# Side-chain substitutions in a minibinder against Naegleria profilin

The target was profilin from Naegleria.

Target sequence: MSSVQLDESVLKALKEFCKNEKEILGAAIFDSNGALIVSEYKQSIPPEQLKAFTNIFFSEDDAFSSGLLLFDTLYDVHRFYPNEKPSLVYGRRNGDKSDSEGIGVLRVMDSDALCGQTLFLVTTFKLPCLTTRAITHLRDYARKYLMKSSK

Starting minibinder: GFSEEERELVNQAADEMEAVLIEAFGRDPSPDAEEVFDAAMASVAGRDLSEYQYLVLFDEVLDRYFGPDSERYDEFLELYLEELERLRRR

Modelled complex:
């Protein structure tokens, strides 16, 4: 079992990602076993929910049918991009709540990761922050702090 | 959740709205946001979309056509959010 250690600057940058947009509800990074590396959520994340996210990228049909579960909230999957770098799945909560939260899950493959191990990121966000803004910023974070340079 | 049929409906609507944006910006690199938004909404008016389906649609159209750093993103986002509120009130 591997323990992933990230530089303090990487951890600080995730905190800034969450602070720079008040509609970002939190974010977390975890490994392929679902072991939490860092969380910017106030609630403890159930480990089985993190593990489930590591499996979402193996089957498009399963992703759409199962959805994404975080903090007992189920999000419909709307887009599934397993071949992007990082890989991306995103969705949105269906319900009566005015905020209608969104969720994004990224996968940085071991071949792309600075640490040499597959990493996963999750973020949740609320209106007026929409998927494009939240996910683009999380993707930029991953590319800058977690991934090998394209050079 | 969100069925395959619902995804196809929203994807078709997004194609229609994106086509309006492409045409409008092709004619005028700086078109009036409300005019373009109204035309885009008109293109999907005949579809019977729920409030949630509109939210997913707007999210998709913003993703397809605008980047989050675009000055026009915020203009269109505001228009979309106003429309969602109007739909909630009926």
């Amino acid at each position: 079992m591997s323990s992933v250690q990230l530089d303090e600057s990487v951890l600080k940058a995730l905190k800034e990602f969450c602070k720079n947009e008040k509609e970002i509800l939190g974010a977390a990074i975890f490994d392929s076993n679902g072991a939490l590396i860092v969380s910017e959520y106030k609630q403890s994340i159930p480990p089985e929910q993190l593990k489930a996210f590591t499996n979402i990228f193996f089957s498009e049909d399963d992703a759409f049918s199962s959805g994404l579960l975080l903090f007992d909230t189920l999000y419909d999957v709307h887009r599934f991009y397993p071949n992007e770098k990082p890989s991306l799945v995103y969705g949105r909560r269906n319900g009566d709540k005015s905020d209608s939260e969104g969720i994004g899950v990224l996968r940085v493959m071991d071949s792309d990761a600075l640490c040499g191990q597959t990493l996963f990121l999750v973020t949740t966000f609320k209106l007026p922050c929409l998927t494009t803004r939240a996910i683009t910023h999380l993707r930029d974070y991953a590319r800058k702090y977690l991934m090998k340079s394209s050079k | 959740g969100f069925s395959e049929e619902e995804r196809e409906l929203v994807n078709q609507a997004a194609d229609e709205m994106e086509a309006v944006l492409i045409e409008a910006f092709g004619r005028d690199p700086s078109p009036d946001a409300e005019e373009v938004f109204d035309a885009a909404m008109a293109s999907v008016a005949g579809r019977d979309l729920s409030e949630y389906q509109y939210l997913v649609l707007f999210d998709e159209v913003l993703d397809r056509y605008f980047g989050p750093d675009s000055e026009r993103y915020d203009e269109f986002l505001e228009l979309y959010l106003e429309e969602l509120e109007r739909l909630r009130r009926r």

Every structure described here, and every gain, loss or absence of change, was computed rather than measured.

## 1. Gly1His/Arg7Trp

In the starting design, the first incumbent, N-terminal Gly1 grazed the target's Asp76, and Arg7 in helix 1 rested against the target's Phe64. The pair of substitutions was predicted to be deleterious.

His1 reached the target's Phe64 and formed a backbone hydrogen bond to Asp76, while Trp7 lay against the target's His78 and Arg79. The binder's Phe2, however, lost its packing on Asp76 and His78, suggesting that the new rings displaced an existing contact.

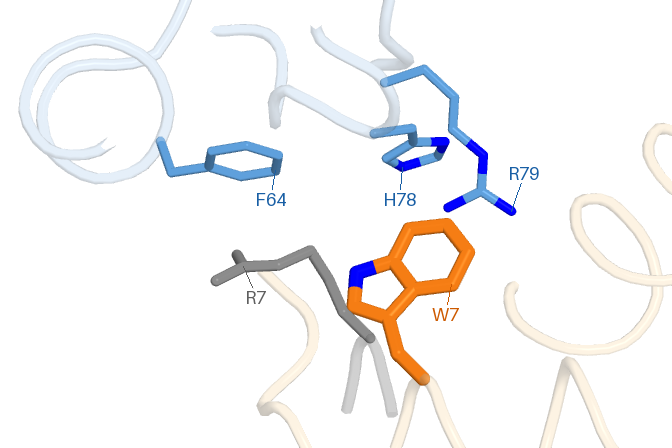
Arg7Trp near the target's Phe64, His78 and Arg79, with the old side chain gray, the new one orange and target residues blue. Only one of the repeated predictions is pictured each time, with dashes for its possible hydrogen bonds; the discussion ignores those that don't recur across predictions.

## 2. Asp59Val/Pro68Gln

Asp59 in helix 3 formed a salt bridge with the target's Arg92, hydrogen-bonded to Thr131 and packed against Leu130. Pro68, in the following loop, contacted the target's Thr132, Arg133 and Thr136. Predicted affinity was much lower after substitution.

No reliable binding pose emerged. Valine can supply neither the charge nor the side-chain hydrogen bonds of aspartate, making position 59 a plausible cause, although it was not tested alone.

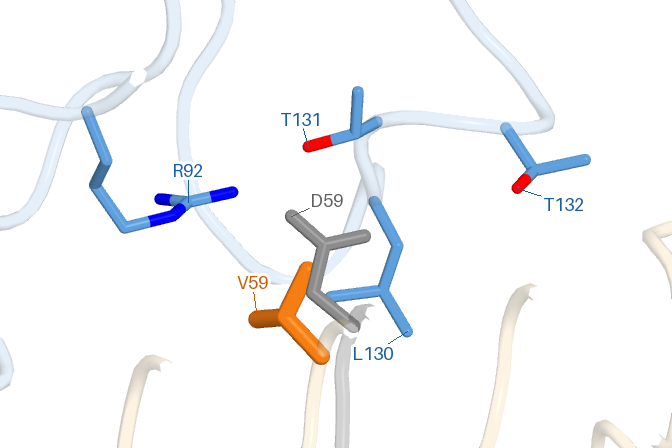
Asp59Val with the target's Arg92, Leu130, Thr131 and Thr132.

## 3. Asn11Ala/Leu55Met/Leu81Phe

Asn11 in helix 1 hydrogen-bonded to the target's Arg79, Leu55 in helix 3 lay against its Arg92, and Leu81 in helix 4 met its Pro128. The combination was computed to be unfavorable.

Met55 extended to the target's Ser100 and Leu127, and Phe81 also reached Leu127. Ala11 made no persistent contact, and hydrogen bonds from the binder's Glu60 to the target's Tyr90 and from its Asp63 to Thr132 disappeared. The added packing apparently did not repay these polar losses.

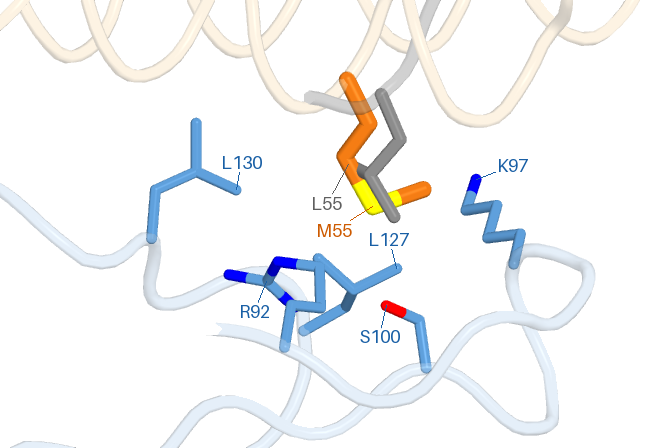
Leu55Met among the target's Arg92, Ser100 and Leu127.

## 4. Arg7Lys/Leu62Trp/Asp74Glu

Arg7 contacted the target's Phe64, Leu62 in helix 3 skimmed its Leu130 and Thr132, and Asp74 in helix 4 paired with its Arg133. These substitutions were predicted to destabilize the complex severely.

The variant could not be placed with confidence. Because the other substitutions conserved charge, crowding by tryptophan is a reasonable suspicion, but there were no dependable contacts to support it.

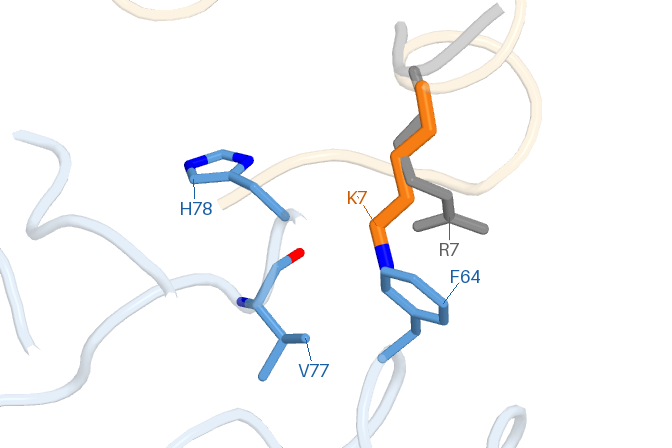
Arg7Lys near the target's Phe64, Val77 and His78, with the variant laid onto the earlier design's pose.

## 5. Leu62Phe/Asp63Phe

Beside the lightly engaged Leu62, the binder's Asp63 hydrogen-bonded to the target's Thr132 through both side chain and backbone. Placing phenylalanine at both positions was predicted to be beneficial, and the variant became the incumbent.

Phe62 packed against the target's Leu130 and Phe63 against its Tyr90 and Ile135, and both made backbone hydrogen bonds to Thr132. Covering these hydrophobic side chains probably outweighed the lost aspartate hydrogen bond, though the rings' separate contributions were unresolved.

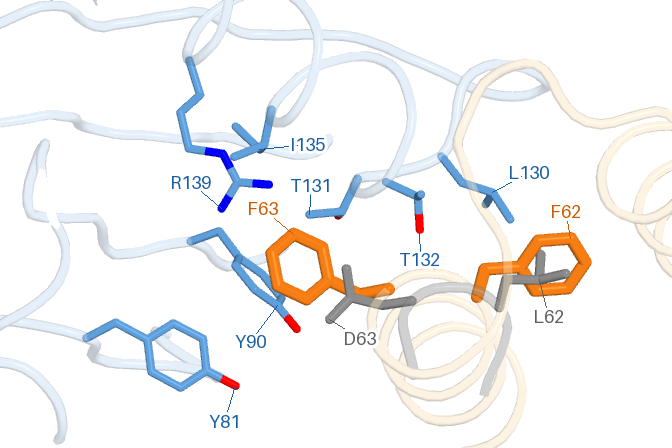
Leu62Phe and Asp63Phe facing the target's Tyr90, Leu130, Thr132 and Ile135.

## 6. Asn11Tyr/Glu60Ala/Phe63His

Asn11 hydrogen-bonded to the target's Arg79, and Glu60 in helix 3 formed a salt bridge with that arginine and a hydrogen bond with Tyr90. Phe63 lay on the target's Tyr90 and Ile135. The variant was computed to be strongly unfavorable.

Tyr11 merely packed against Arg79, Ala60 lost contact, and His63 kept only the backbone bond to the target's Thr132. The penalty probably reflected the simultaneous loss of polar partners for Arg79 and of hydrophobic packing.

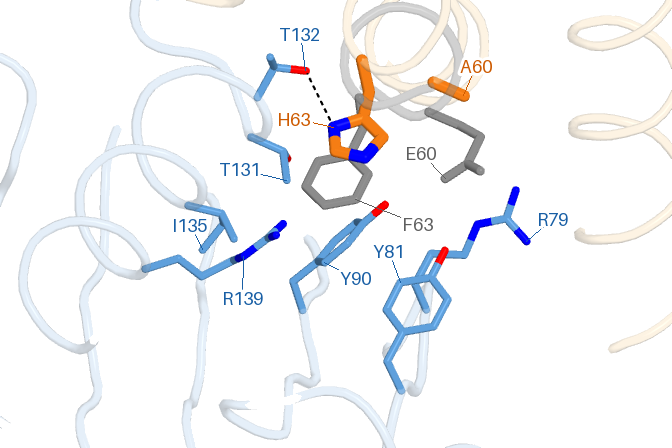
Phe63His and Glu60Ala near the target's Arg79, Tyr90, Thr132 and Ile135.

## 7. Glu51Pro/Val56Ile/Leu77Asn

In helix 3, Glu51 brushed the target's Lys97 and Val56 met its His78. Leu77 in helix 4 covered the target's Pro128 and Leu130. A large fall in affinity was predicted.

Pro51 made no lasting contact, Ile56 retained His78, and Asn77 hydrogen-bonded to the Pro128 backbone while still touching Leu130. The binder's Tyr52 lost its packing on the target's His78 and Arg92. Proline may have disturbed the adjacent helical turn, and asparagine may have suited its nonpolar surroundings poorly.

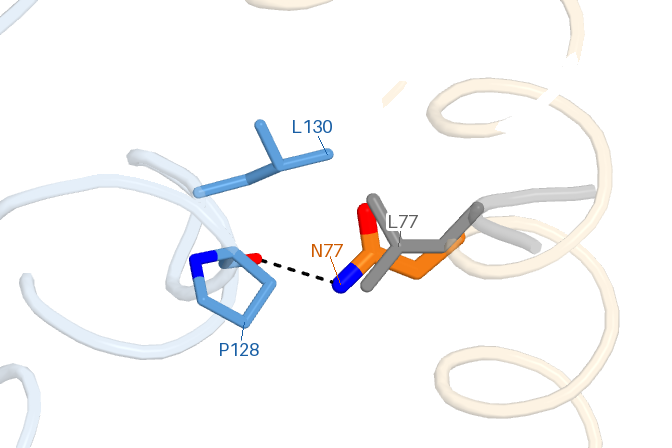
Leu77Asn beside the target's Pro128 and Leu130.

## 8. Gly67Asn/Pro68Gly/Phe76His

In the loop between helices 3 and 4, Gly67 lightly touched the target's Thr132, and Pro68 packed against its Thr132, Arg133 and Thr136. Phe76 in helix 4 had no consistent target contact. Together the substitutions were predicted to stabilize the complex, and they were carried forward.

Asn67 remained peripheral and His76 unengaged, while Gly68 made backbone hydrogen bonds to Thr132 and Arg133. The binder's Phe62 and Phe63 lost their backbone bonds to Thr132, but Phe63 gained the target's Tyr81, and the binder's Tyr73 gained packing and a hydrogen bond with the target's Leu130. A more flexible loop may have let both helices settle more closely.

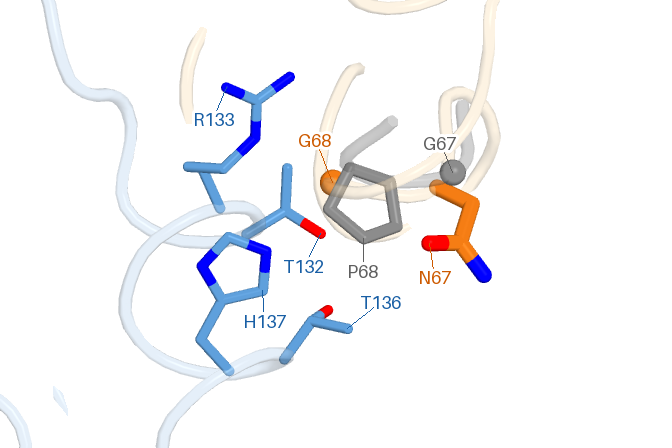
Pro68Gly and Gly67Asn alongside the target's Thr132, Arg133 and Thr136.

## 9. Tyr52Leu/Phe62His

Tyr52 in helix 3 hydrogen-bonded to the target's Asp76, His78 and Arg92 backbone, and packed along Arg92 to Asn94. Phe62 lay against the target's Leu130. Their replacement was predicted to be highly deleterious.

No trustworthy pose was obtained. Leucine lacks tyrosine's hydroxyl and flat ring, and histidine is more polar than phenylalanine, so either substitution could have been responsible.

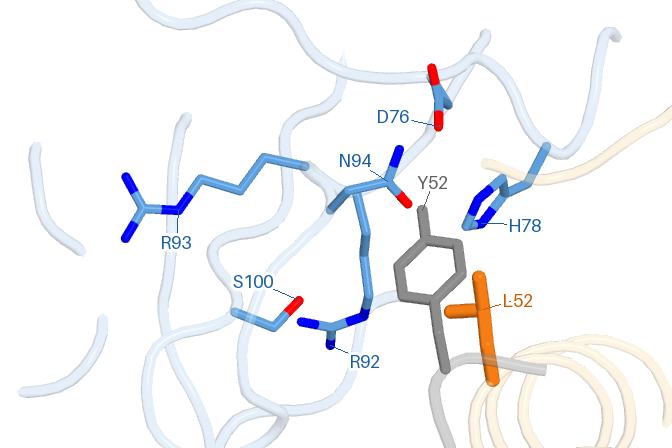
Tyr52Leu among the target's Asp76, His78, Arg92, Arg93 and Asn94.

## 10. Glu60Tyr/Phe62His/Tyr73Asn

Glu60 engaged the target's Arg79 and Tyr90, and Phe62 its Leu130. Tyr73 in helix 4 packed against the target's Leu130, Thr132 and Arg133 and hydrogen-bonded to the Leu130 backbone. Predicted affinity dropped sharply.

The binding mode was again uncertain. Plausibly, Leu130 lost its hydrophobic cover and tyrosine was too bulky beside Arg79. His62 recurred from the previous trial, but its own effect was never isolated.

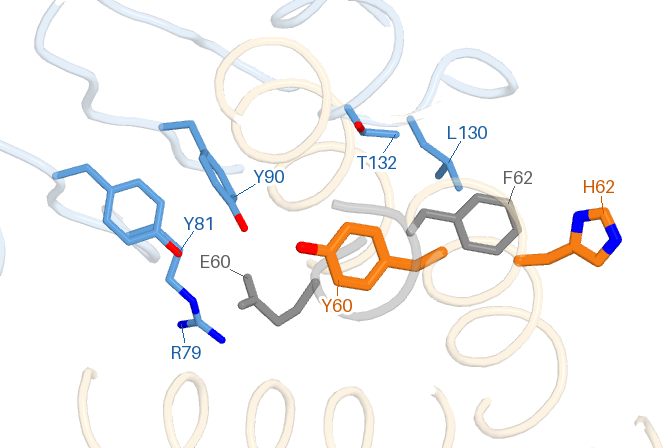
Phe62His and Glu60Tyr near the target's Arg79, Tyr90 and Leu130, with the variant laid onto the earlier design's pose.

## 11. Phe62Glu/Leu77Lys

The binder's Phe62 and Leu77 both packed against the target's Leu130. Introducing opposite charges at these positions was computed to be unfavorable.

Glu62 contacted the target's Thr132 instead, while Lys77 stayed on Leu130, presumably through its aliphatic stem. Charged groups shed water at a cost, which this nonpolar surface was unlikely to repay.

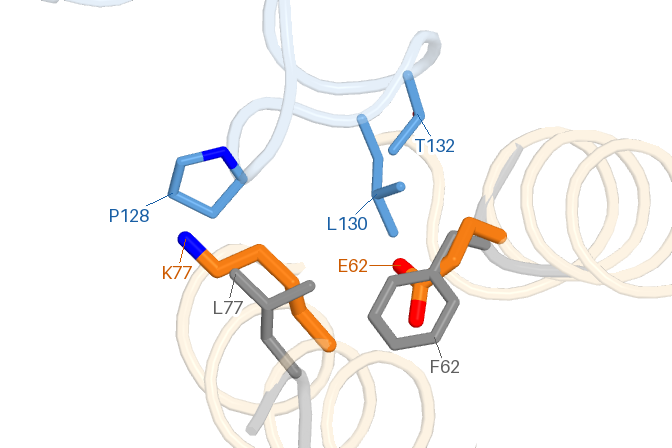
Phe62Glu and Leu77Lys around the target's Pro128, Leu130 and Thr132.

## 12. Tyr73Phe/Leu81Met/Arg88Gln

Along helix 4, Tyr73 hydrogen-bonded to the backbone of the target's Leu130, Leu81 met its Pro128, and Arg88 grazed its Ser98 and Leu127. The complex was predicted to be greatly destabilized.

Phe73 kept its packing on the target's Thr132 and Arg133 but lost both the hydrogen bond and the packing with Leu130. Met81 added contact with Leu130, and Gln88 remained marginal. The missing tyrosine hydroxyl was the likeliest, though unproven, explanation.

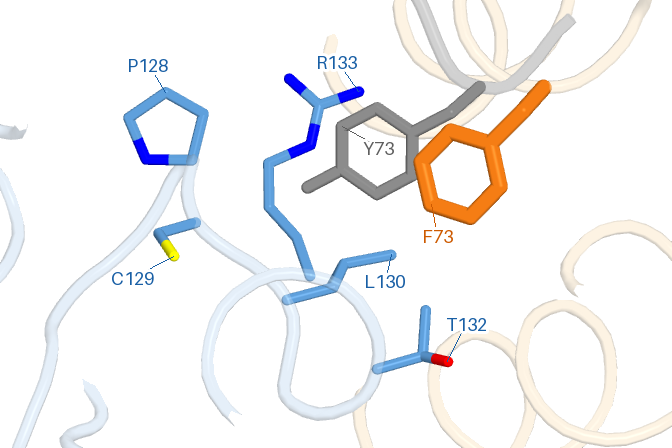
Tyr73Phe beside the target's Leu130, Thr132 and Arg133.

## 13. Gly1Pro/Leu55Phe/Phe63Gln

Gly1 skimmed the target's Asp76, and Leu55 contacted its Arg92 and Leu127. Phe63 nestled among the target's Tyr81, Leu88, Tyr90, Thr132 and Ile135. The set was predicted to be markedly deleterious.

Pro1 stayed peripheral and Phe55 additionally reached the target's Ser100. Gln63 packed on and hydrogen-bonded to Thr132 alone, and the binder's Glu60 lost its bond to Tyr90. As with histidine, a polar residue at position 63 left the hydrophobic patch uncovered, probably at considerable cost.

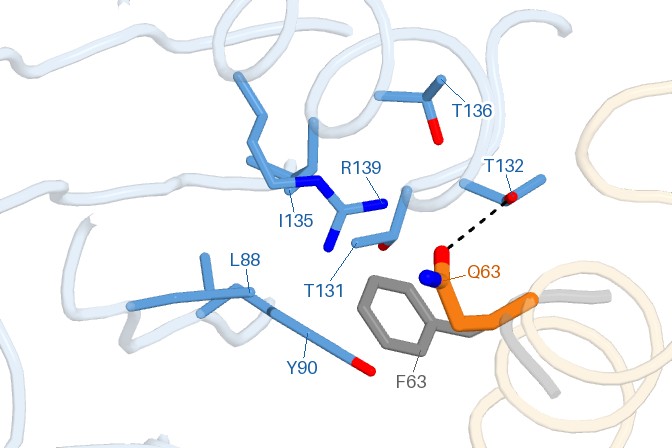
Phe63Gln near the target's Leu88, Tyr90, Thr132 and Ile135.

## 14. Glu51Ala/Glu60Gln

Glu51 by now had no steady target partner, whereas Glu60 held its salt bridge with the target's Arg79 and hydrogen bond with Tyr90. Predicted affinity was higher with both charges removed, and this variant replaced the incumbent.

Ala51 remained out of contact, and Gln60 hydrogen-bonded to both Arg79 and Tyr90. The contacts alone did not explain the gain. Glutamine may have preserved the polar network at a lower desolvation cost, or alanine may have steadied helix 3.

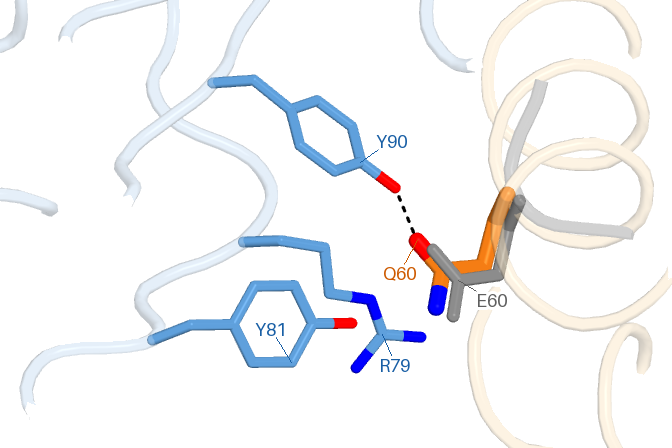
Glu60Gln with the target's Arg79, Tyr81 and Tyr90.

## 15. Phe2Arg/Leu84Met

Phe2, in the N-terminal loop, lay against the target's Asp76 and His78, while Leu84 in helix 4 only brushed its Leu127. The pair was computed to be very unfavorable.

Neither new residue maintained a target contact. The binder's Tyr52 also lost its packing on His78, and its Arg88 lost a hydrogen bond to the target's Ser100. Phe2 may therefore have helped to organize the interface around His78.

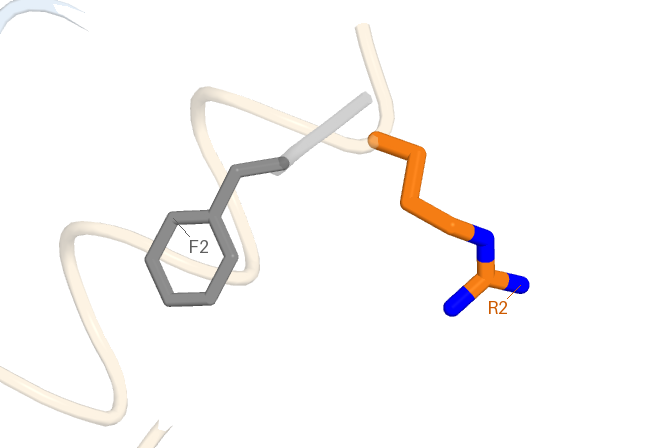
Phe2Arg, with the old binder laid onto the new pose and no target residue close enough to be drawn.

## 16. Leu81Lys/Leu84Ile

Leu81 packed against the target's Pro128, and Leu84 lightly touched its Leu127. Substituting both was predicted to lower affinity substantially.

Lys81 and Ile84 retained the same partners, so the contacts offered no explanation. A charge beside a nonpolar loop, or a β-branched residue within the helix, may have been costly.

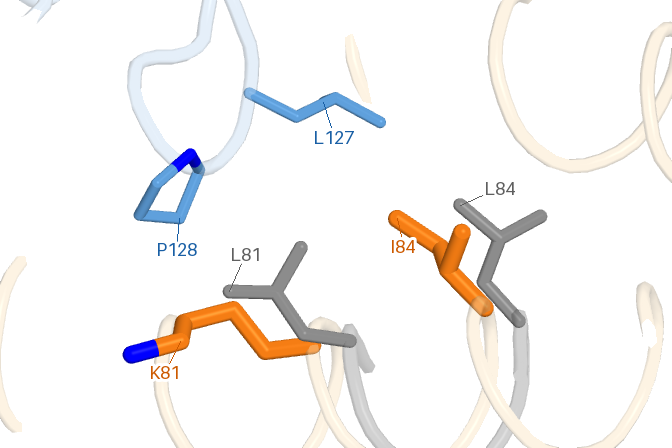
Leu81Lys and Leu84Ile opposite the target's Leu127 and Pro128.

## The final design and the target's preferences

The best design came from trial 14 and carried Glu51Ala/Glu60Gln/Leu62Phe/Asp63Phe/Gly67Asn/Pro68Gly/Phe76His. Its predicted affinity was far higher than that of the starting design, and its interface was modelled with confidence.

Final sequence: GFSEEERELVNQAADEMEAVLIEAFGRDPSPDAEEVFDAAMASVAGRDLSAYQYLVLFDQVFFRYFNGDSERYDEHLELYLEELERLRRR

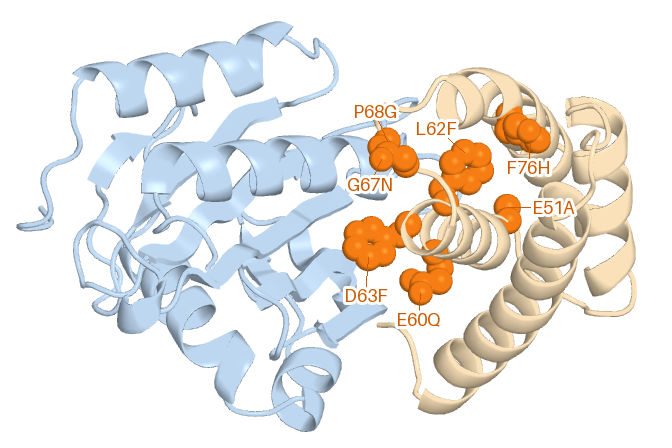
The final complex, with the target pale blue, the binder pale orange and side chains that differ from the start shown as orange spheres.

Because substitutions were always made in groups, preferences at individual positions remain inferences. The predictions favored hydrophobic cover for the target's nonpolar surfaces: the binder's Phe63 over Tyr81, Leu88, Tyr90 and Ile135, its Phe62 and Leu77 on Leu130, and its Leu81 on Pro128. They also favored the binder's Phe2 against the target's Asp76 and His78, and a glycine-containing loop at position 68 beside the target's Thr132 and Arg133.

Around these surfaces, the predictions favored well-placed polar groups. The binder's Tyr52 hydrogen-bonded to the target's Asp76, His78 and Arg92, and its Tyr73 to the Leu130 backbone. Its Asp59 and Asp74 paired with the target's Arg92 and Arg133, respectively, while its Asn11 and Gln60 satisfied the target's Arg79 without a negative charge.

The computed outcomes argued against polar or charged side chains at binder positions 2, 62, 63, 77 and 81, against replacing Tyr52, Asp59 or Tyr73, and against adding bulk at the expense of established contacts.